A binder for this site on a GNAT-family acetyltransferase from Pseudomonadota faces mixed chemistry. Hydrophobic side chains on strands and helices lie beside loops bearing arginines, aspartates and exposed backbone groups. Covering the oily surface is generally favorable, but any polar group cut off from water needs a new partner.

Target sequence: MRIRPATEADVAALIAIDSVAPQDAHRRVQIRQWCMAGNCYLAEGEEGQLMAYGVLNGHFFGCGFIEMLMVAAGGRRHGTGARMIAALISRCPQPKLFTSTNRSNLPMRALLLKAGFIESGYIENLDENDPELVFFYPRRGAEN

The starting design was a 64-residue helical minibinder: MTIKELREQGYSLREIAEYVVEEYPDGDFSILEVSQRYLRKYVGFTKEEASELIAIINELMAKQ

Predicted complex (target, then binder):
Amino acid sequence: MRIRPATEADVAALIAIDSVAPQDAHRRVQIRQWCMAGNCYLAEGEEGQLMAYGVLNGHFFGCGFIEMLMVAAGGRRHGTGARMIAALISRCPQPKLFTSTNRSNLPMRALLLKAGFIESGYIENLDENDPELVFFYPRRGAEN
Amino acid sequence: MTIKELREQGYSLREIAEYVVEEYPDGDFSILEVSQRYLRKYVGFTKEEASELIAIINELMAKQ
Repeated sequence: MRIRPATEADVAALIAIDSVAPQDAHRRVQIRQWCMAGNCYLAEGEEGQLMAYGVLNGHFFGCGFIEMLMVAAGGRRHGTGARMIAALISRCPQPKLFTSTNRSNLPMRALLLKAGFIESGYIENLDENDPELVFFYPRRGAEN
Repeated sequence: MTIKELREQGYSLREIAEYVVEEYPDGDFSILEVSQRYLRKYVGFTKEEASELIAIINELMAKQ
């Protein structure tokens, strides 16, 4: 599995694997914007098939933030989500890295904890009765 | 298979939850979209169906 930056040439393929984009024009616009900004990374299998994509930016109080993680159906049974998280952690240039998920999303919470994130607060009022939990990745070797 | 595809094929909420729990340790795909918002807006579950699915997932994960 190879991980590389996505470009505008990849947008159509990313839309095809996204669970939301086929039915939501706003998500299709977001994918294009993420690629043009240089914030989107994709994972390819050995035959060039798209396995996953992830979005990493520096827009969380100047810290790194994982904005999106999407795994294609063809990426199953290979630990593709965990591998993508590890790659985004490695590629994050900021000393601090965050991400988030809804409290109701127990599988994602478990995955983030397994990847080494720790809980770091929550934001109410984004969704009714389902707060957004914030997660922090403690990086070693970062200088103050 | 995605949760949307499983629903479209007629799998029960419990069958879908079992699939999700079986796949989540590897970070595969649609388990990353298990939230009330995603389930209702993009999969097409009612509020009650989404709540029930999440509750079953919670039950199954607690048994592990």

All structures here were modeled, so every effect on binding is a prediction rather than a measurement. A script chose the edits, and each trial was built on and compared with the best design so far. Edited residues belong to the binder, and the residues they touch belong to the target.

## Trial 1: D26L, S35Y, N58I

D26, ending helix 2, grazed the target's G79, T80 and A82. Loop residue S35 rested on N102, and N58 in helix 4 on L106. Predicted binding was far weaker, with no reliable binding position. All three edits added hydrophobic bulk, but their effects could not be separated.

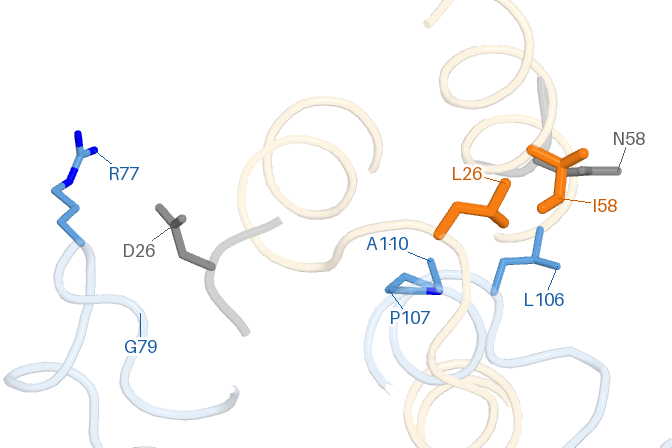
D26L and N58I overlaid on the earlier pose near target R77, G79 and L106, with old side chains gray, new ones orange and target residues blue. Dashes in these pictures mark polar contacts in a single prediction; the description keeps to bonds found in a majority of the models.

## Trial 2: I31F, V34G, Q36Y

In the binder's central loop, I31 brushed the target's N105 and M108, and V34 had met N105 and P107. Q36, opening helix 3, lay loosely by S104 and D130. The calculation favored the edits, and all were carried forward.

F31 nestled against I66, E67, M68, L69, M108 and L112, with backbone hydrogen bonds to L69 and N105. G34 made little contact, while Y36 gained a backbone hydrogen bond to S104. The ring filling a hydrophobic pocket was a plausible source of the gain, though it was not tested alone.

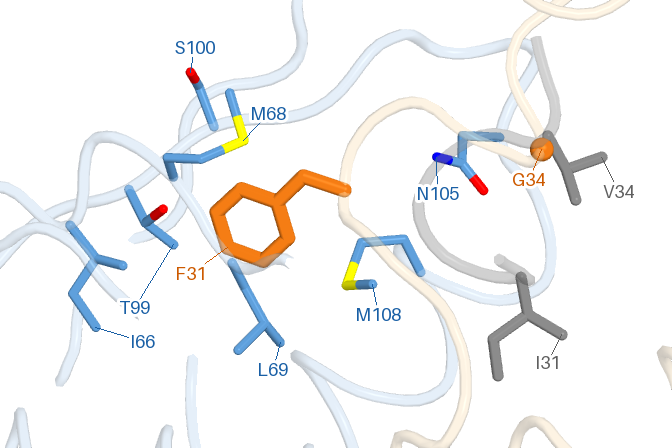
I31F and V34G near target I66, M68, L69 and M108, with the old binder overlaid on the new pose.

## Trial 3: F31I, I54W, M61E

F31 occupied that pocket. In helix 4, I54 skimmed the target's S104 and L106, and M61 covered L106 and P107. The variant was far less likely to bind, by the model, which could not place it confidently. Removing the ring or putting charge against a nonpolar patch could each have contributed.

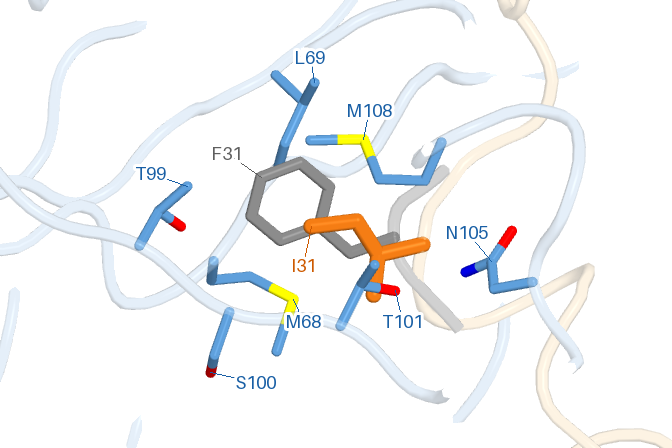
F31I among target M68, L69, N105 and M108.

## Trial 4: D26N, D28Q, Y36R

D26 and Y36 made backbone hydrogen bonds to the target's A82 and S104, respectively. Loop residue D28 lay against R76 and bonded to the backbone of R77 and T80. Predicted binding was weaker.

N26 shifted to R77 and G79, and R36 kept the S104 bond. Q28 lost the R77 and T80 bonds, suggesting that a short carboxylate suited this target loop better.

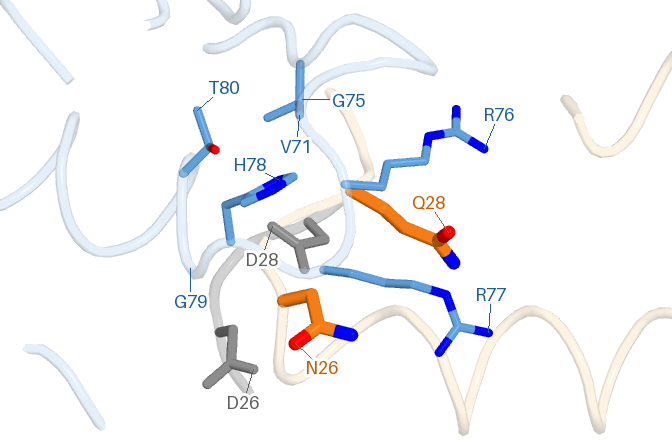
D28Q and D26N beside target R76, R77, G79 and T80.

## Trial 5: F29Y, G34H, Y36N

Loop residue F29 leaned on the target's P107, G34 hardly touched anything, and Y36 bonded to S104. These edits were expected to hurt. Y29 added M108, H34 reached P107 and N36 kept its bond, but helix 2 lost contacts with P107, K114 and A82. A bulkier loop may have displaced it.

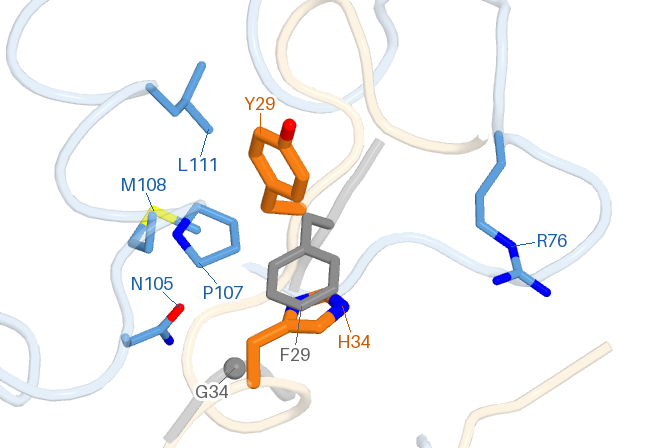
F29Y and G34H near target N105, P107 and M108.

## Trial 6: D26A

D26 bonded to the target's A82, backbone to backbone. Predicted binding was essentially unchanged, and the edit was not kept. The binder's G27 took over the A82 bond, so the aspartate side chain appeared dispensable.

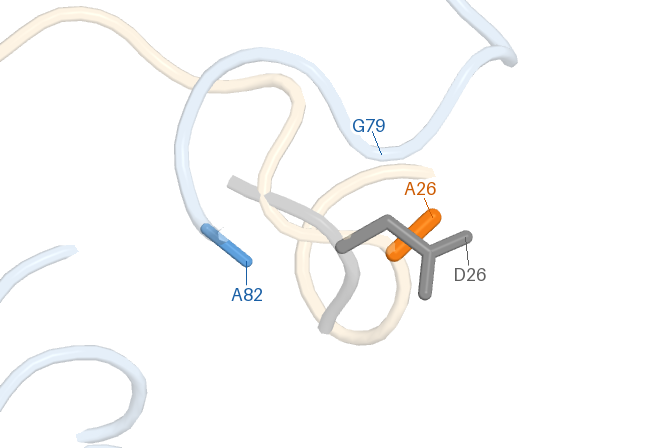
D26A beside target G79 and A82.

## Trial 7: Y38L

Y38, in helix 3, lay against the target's S19 and V20. The variant was predicted to bind more weakly. Leucine only grazed V20, and new helix 4 contacts came with losses elsewhere. This position probably needed the ring's reach.

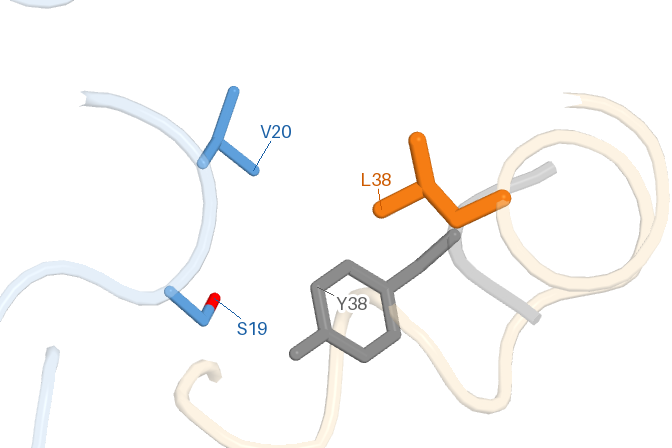
Y38L beside target S19 and V20.

## Trial 8: K41G, Y42M, M61R

In helix 3, K41 had no lasting partner, while Y42 touched the target's V20 and hydrogen-bonded to Q23 and D24. M61 covered L106 and P107. The calculation strongly disfavored the set and gave no dependable complex. Glycine can loosen a helix, and the other edits altered packing residues, so several causes were possible.

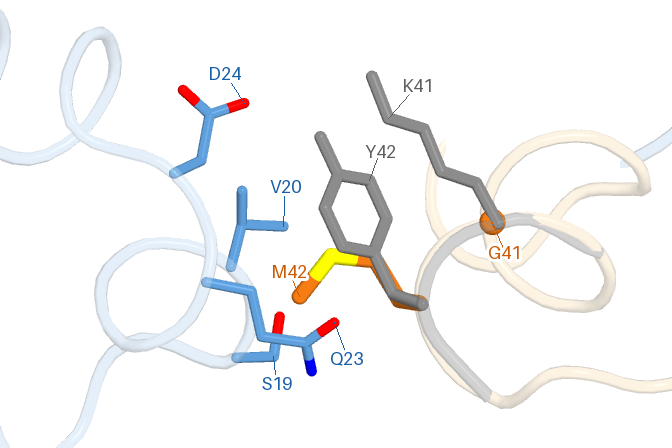
Y42M and K41G overlaid on the earlier pose near target V20, Q23 and D24.

## Trial 9: E23M, K41H, M61V

E23, in helix 2, formed a salt bridge with the target's R77. K41 was free, and M61 met L106 and P107. Predicted binding became much weaker, and the binder's placement was uncertain. Valine may have lacked methionine's reach, but no contacts were available to check.

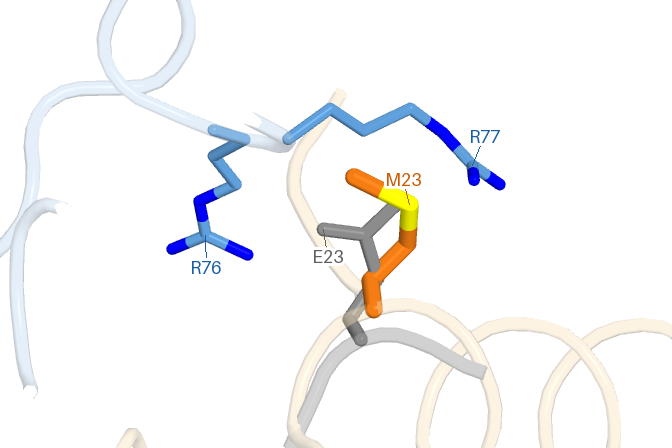
E23M overlaid on the earlier pose beside target R76 and R77.

## Trial 10: Y19W, Y42N, M61K

Y19, in helix 2, brushed the target's R76, while Y42 and M61 held the patches around V20 and L106. The edits were expected to hurt badly, and no convincing complex emerged. Polar replacements on both hydrophobic patches were a possible cause.

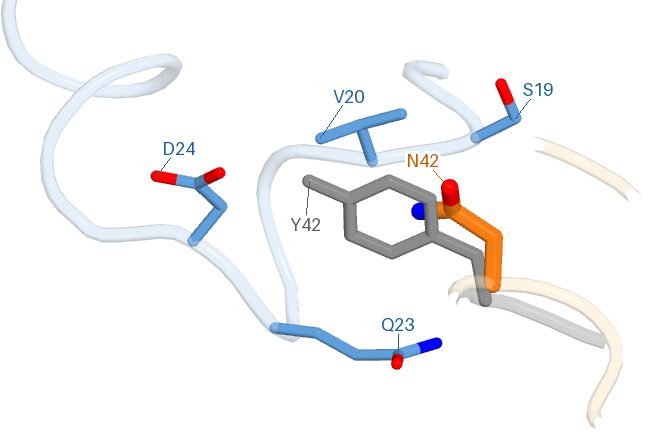
Y42N overlaid on the earlier pose near target V20, Q23 and D24.

## Trial 11: S35Q, Y42I, I57Y

S35 touched the target's N102, Y42 spanned V20, Q23 and D24, and I57 in helix 4 sat on P107. By the model, binding was much less likely. With no trustworthy structure, it was unclear which new shape fitted poorly.

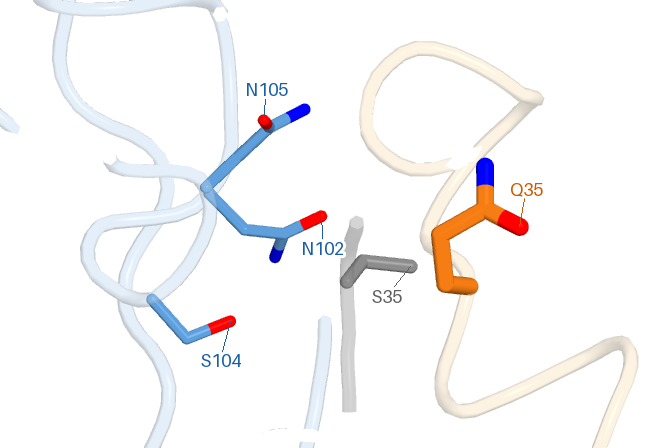
S35Q near target N102, S104 and N105.

## Trial 12: D26E, D28K, E33S

D26 bonded to the target's A82, and D28 engaged R76, R77 and T80. Loop residue E33 touched S19 and paired with R76. The variant was predicted to bind far more weakly and could not be placed reliably. Removing acids and adding lysine beside target arginines probably spoiled the charge match.

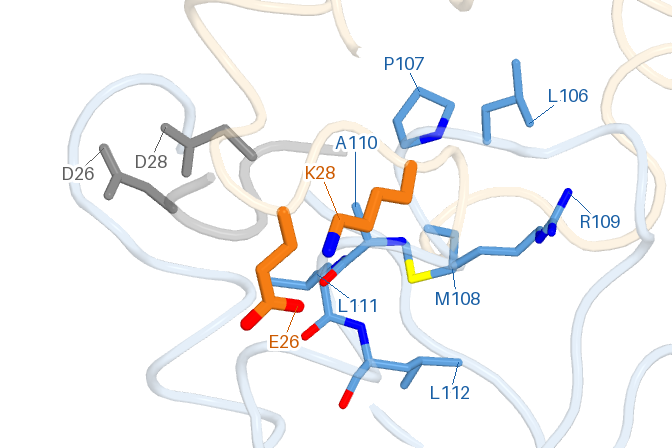
D28K and D26E overlaid on the earlier pose, with target L106 through L112.

## Trial 13: K4R, E33D, I54V

K4, in helix 1, grazed the target's Q23, E33 paired with R76, and I54 skimmed S104 and L106. The calculation disfavored this combination. R4 and V54 settled against Q23 and S104, but D33 lost the salt bridge. The same charge on a shorter side chain apparently fell short of R76.

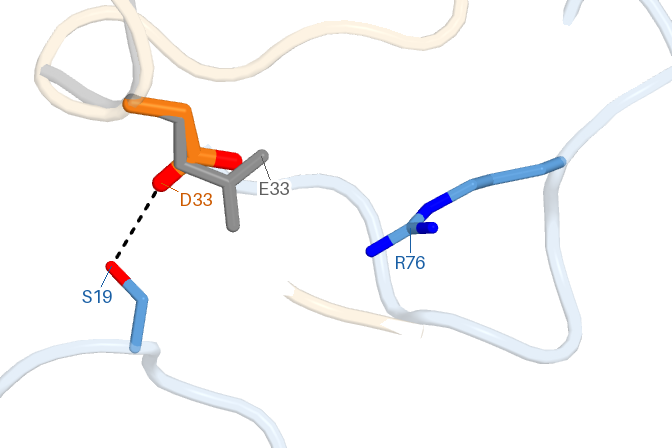
E33D near target S19 and R76.

## Trial 14: E23N

E23 lay along the target's R77 and formed a salt bridge with it. Predicted binding was far stronger with asparagine, and the edit joined the best design so far.

N23 scarcely touched R77 in this model. Elsewhere, binder F29 reached M108, S30 hydrogen-bonded to R76 and Y38 to S19, while bonds to A82 and T80 disappeared. Releasing the salt bridge may have let the binder seat better, though the contacts did not clearly explain so large a gain.

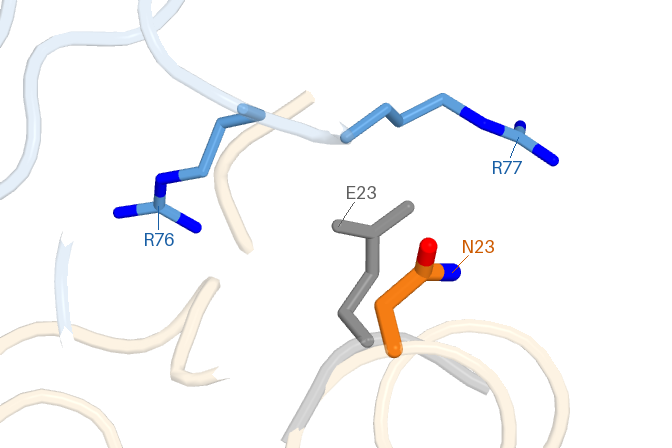
E23N beside target R76 and R77.

## Trial 15: F29L, L32E, Y42F

In the loop, F29 covered the target's P107 and M108, and L32 touched M68. Y42 met V20, Q23 and D24. The edits were expected to help, and all three were kept.

L29 preserved both contacts, E32 formed a salt bridge with R27, and F42 rested on V20 and D24 without tyrosine's hydrogen bonds. The new charge pair may have contributed, but no edit was isolated.

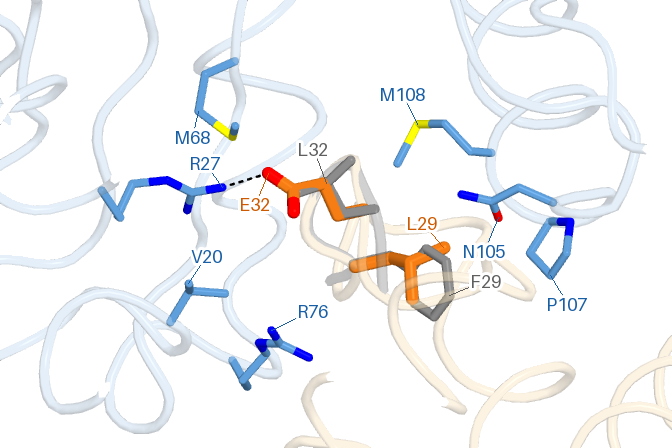
F29L and L32E near target R27, M68, P107 and M108.

## Trial 16: K4Y, D28K, L29I

K4 brushed the target's S19 and Q23, D28 held R76 and R77's backbone, and L29 covered P107 and M108. The calculation heavily disfavored the variant. Y4 stayed peripheral, K28 lost the R77 hydrogen bond, and I29 made only glancing contact. Charge repulsion and isoleucine's branching near the backbone were both plausible causes.

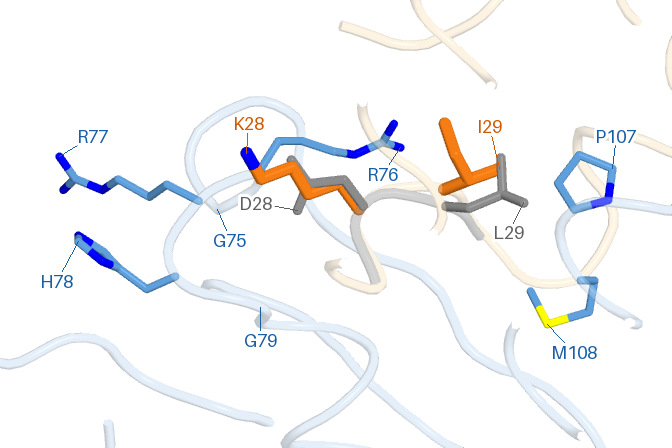
D28K and L29I near target R76, R77, P107 and M108.

## Trial 17: L29Y

L29 sat against the target's P107 and M108. With tyrosine, predicted binding was weaker. Y29 kept those partners, added L111 and hydrogen-bonded to N105, so the contacts did not explain the decline. Accommodating a larger, more polar side chain may have cost more than it returned.

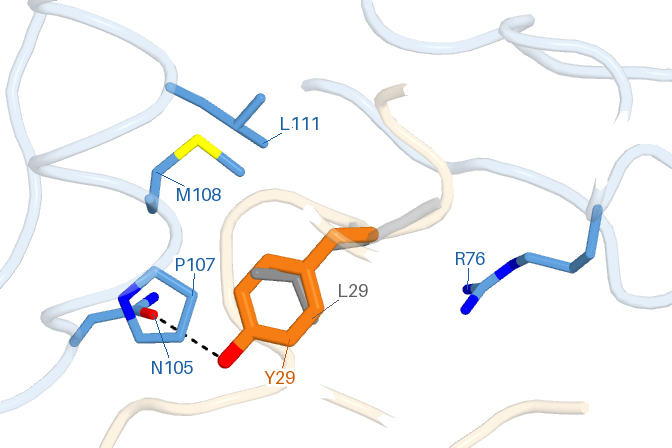
L29Y among target N105, P107, M108 and L111.

## Trial 18: Y24W, Y36Q, I57S

Y24, in helix 2, touched the target's P107 and A110, Y36 bonded to S104, and I57 rested on P107. The result was predicted to bind much more weakly. W24 added L111 and Q36 kept its bond, but S57 disengaged, binder L29 lost P107 and M108, and F31 lost L112. Disrupted packing around P107 seemed the likely cost.

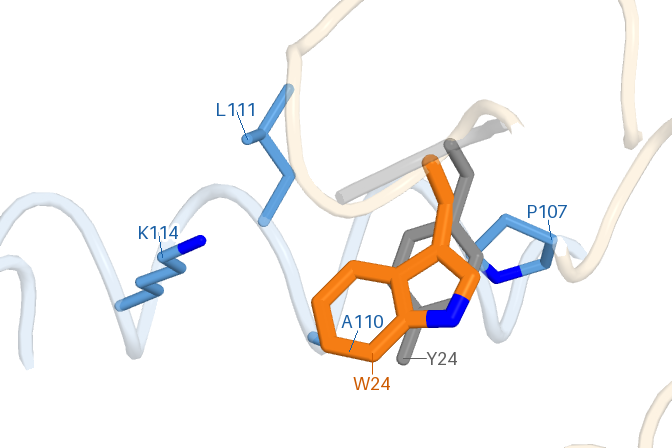
Y24W near target P107, A110, L111 and K114.

## Trial 19: T2L, Y19W, N23D

T2, near the binder's N-terminus, touched the target's A73. Y19 grazed R77, and N23 hydrogen-bonded to it. The variant was less likely to bind, by the model.

L2 kept A73, W19 reached R76, and D23 restored the R77 salt bridge, while binder L29 lost M108. This mirrored trial 14, hinting that an acid at position 23 drew the loop away from M108.

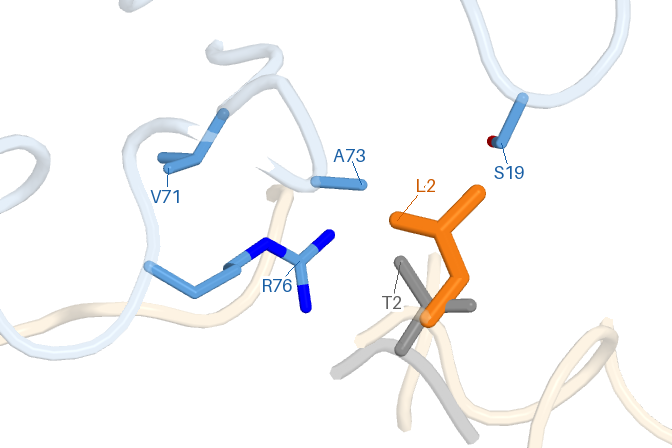
T2L near target V71, A73 and R76.

## What this target wants

The best design overall came from trial 15 and carried E23N, F29L, I31F, L32E, V34G, Q36Y and Y42F. It was predicted to bind far more tightly than the start, with a confidently modeled interface.

Final sequence: MTIKELREQGYSLREIAEYVVENYPDGDLSFEEGSYRYLRKFVGFTKEEASELIAIINELMAKQ

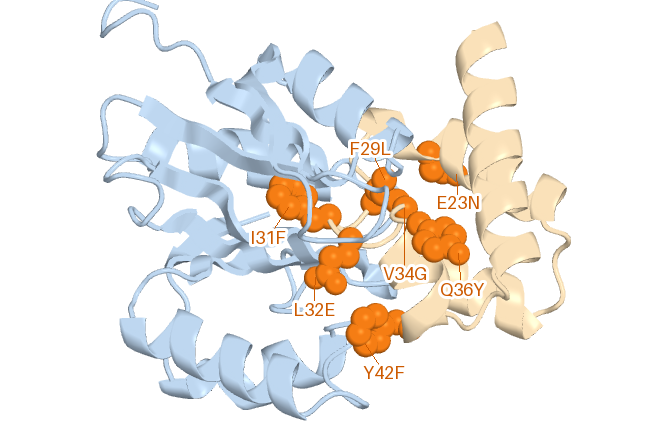
The final complex, with the target pale blue, the binder pale orange and side chains changed from the start as orange spheres.

The predictions favored a central binder loop that combined hydrophobic anchors with well-placed acids. Phenylalanine at 31 filled the pocket lined by the target's I66, M68, L69, M108 and L112, and leucine at 29 covered P107 and M108. Binder D28 and S30 bonded to target backbone, while glutamates at 32 and 33 reached R27 and R76.

On the binder's helices, the calculation favored neutral asparagine at 23 beside the target's R77, and tyrosine over leucine at 38 against S19 and V20. Favored designs also kept an aromatic ring at 42, and Y24, I57 and M61 around the target's P107. Those preferences, like most in the loop, rested on combined edits and were less certain.

The predictions argued against tyrosine at 29 and, more tentatively, lysine at 28, a shortened side chain at 33 and charge at 61. They also cautioned against chasing every available interaction: an acid at 23 made a salt bridge and tyrosine at 29 added contacts, yet both came with weaker predicted binding.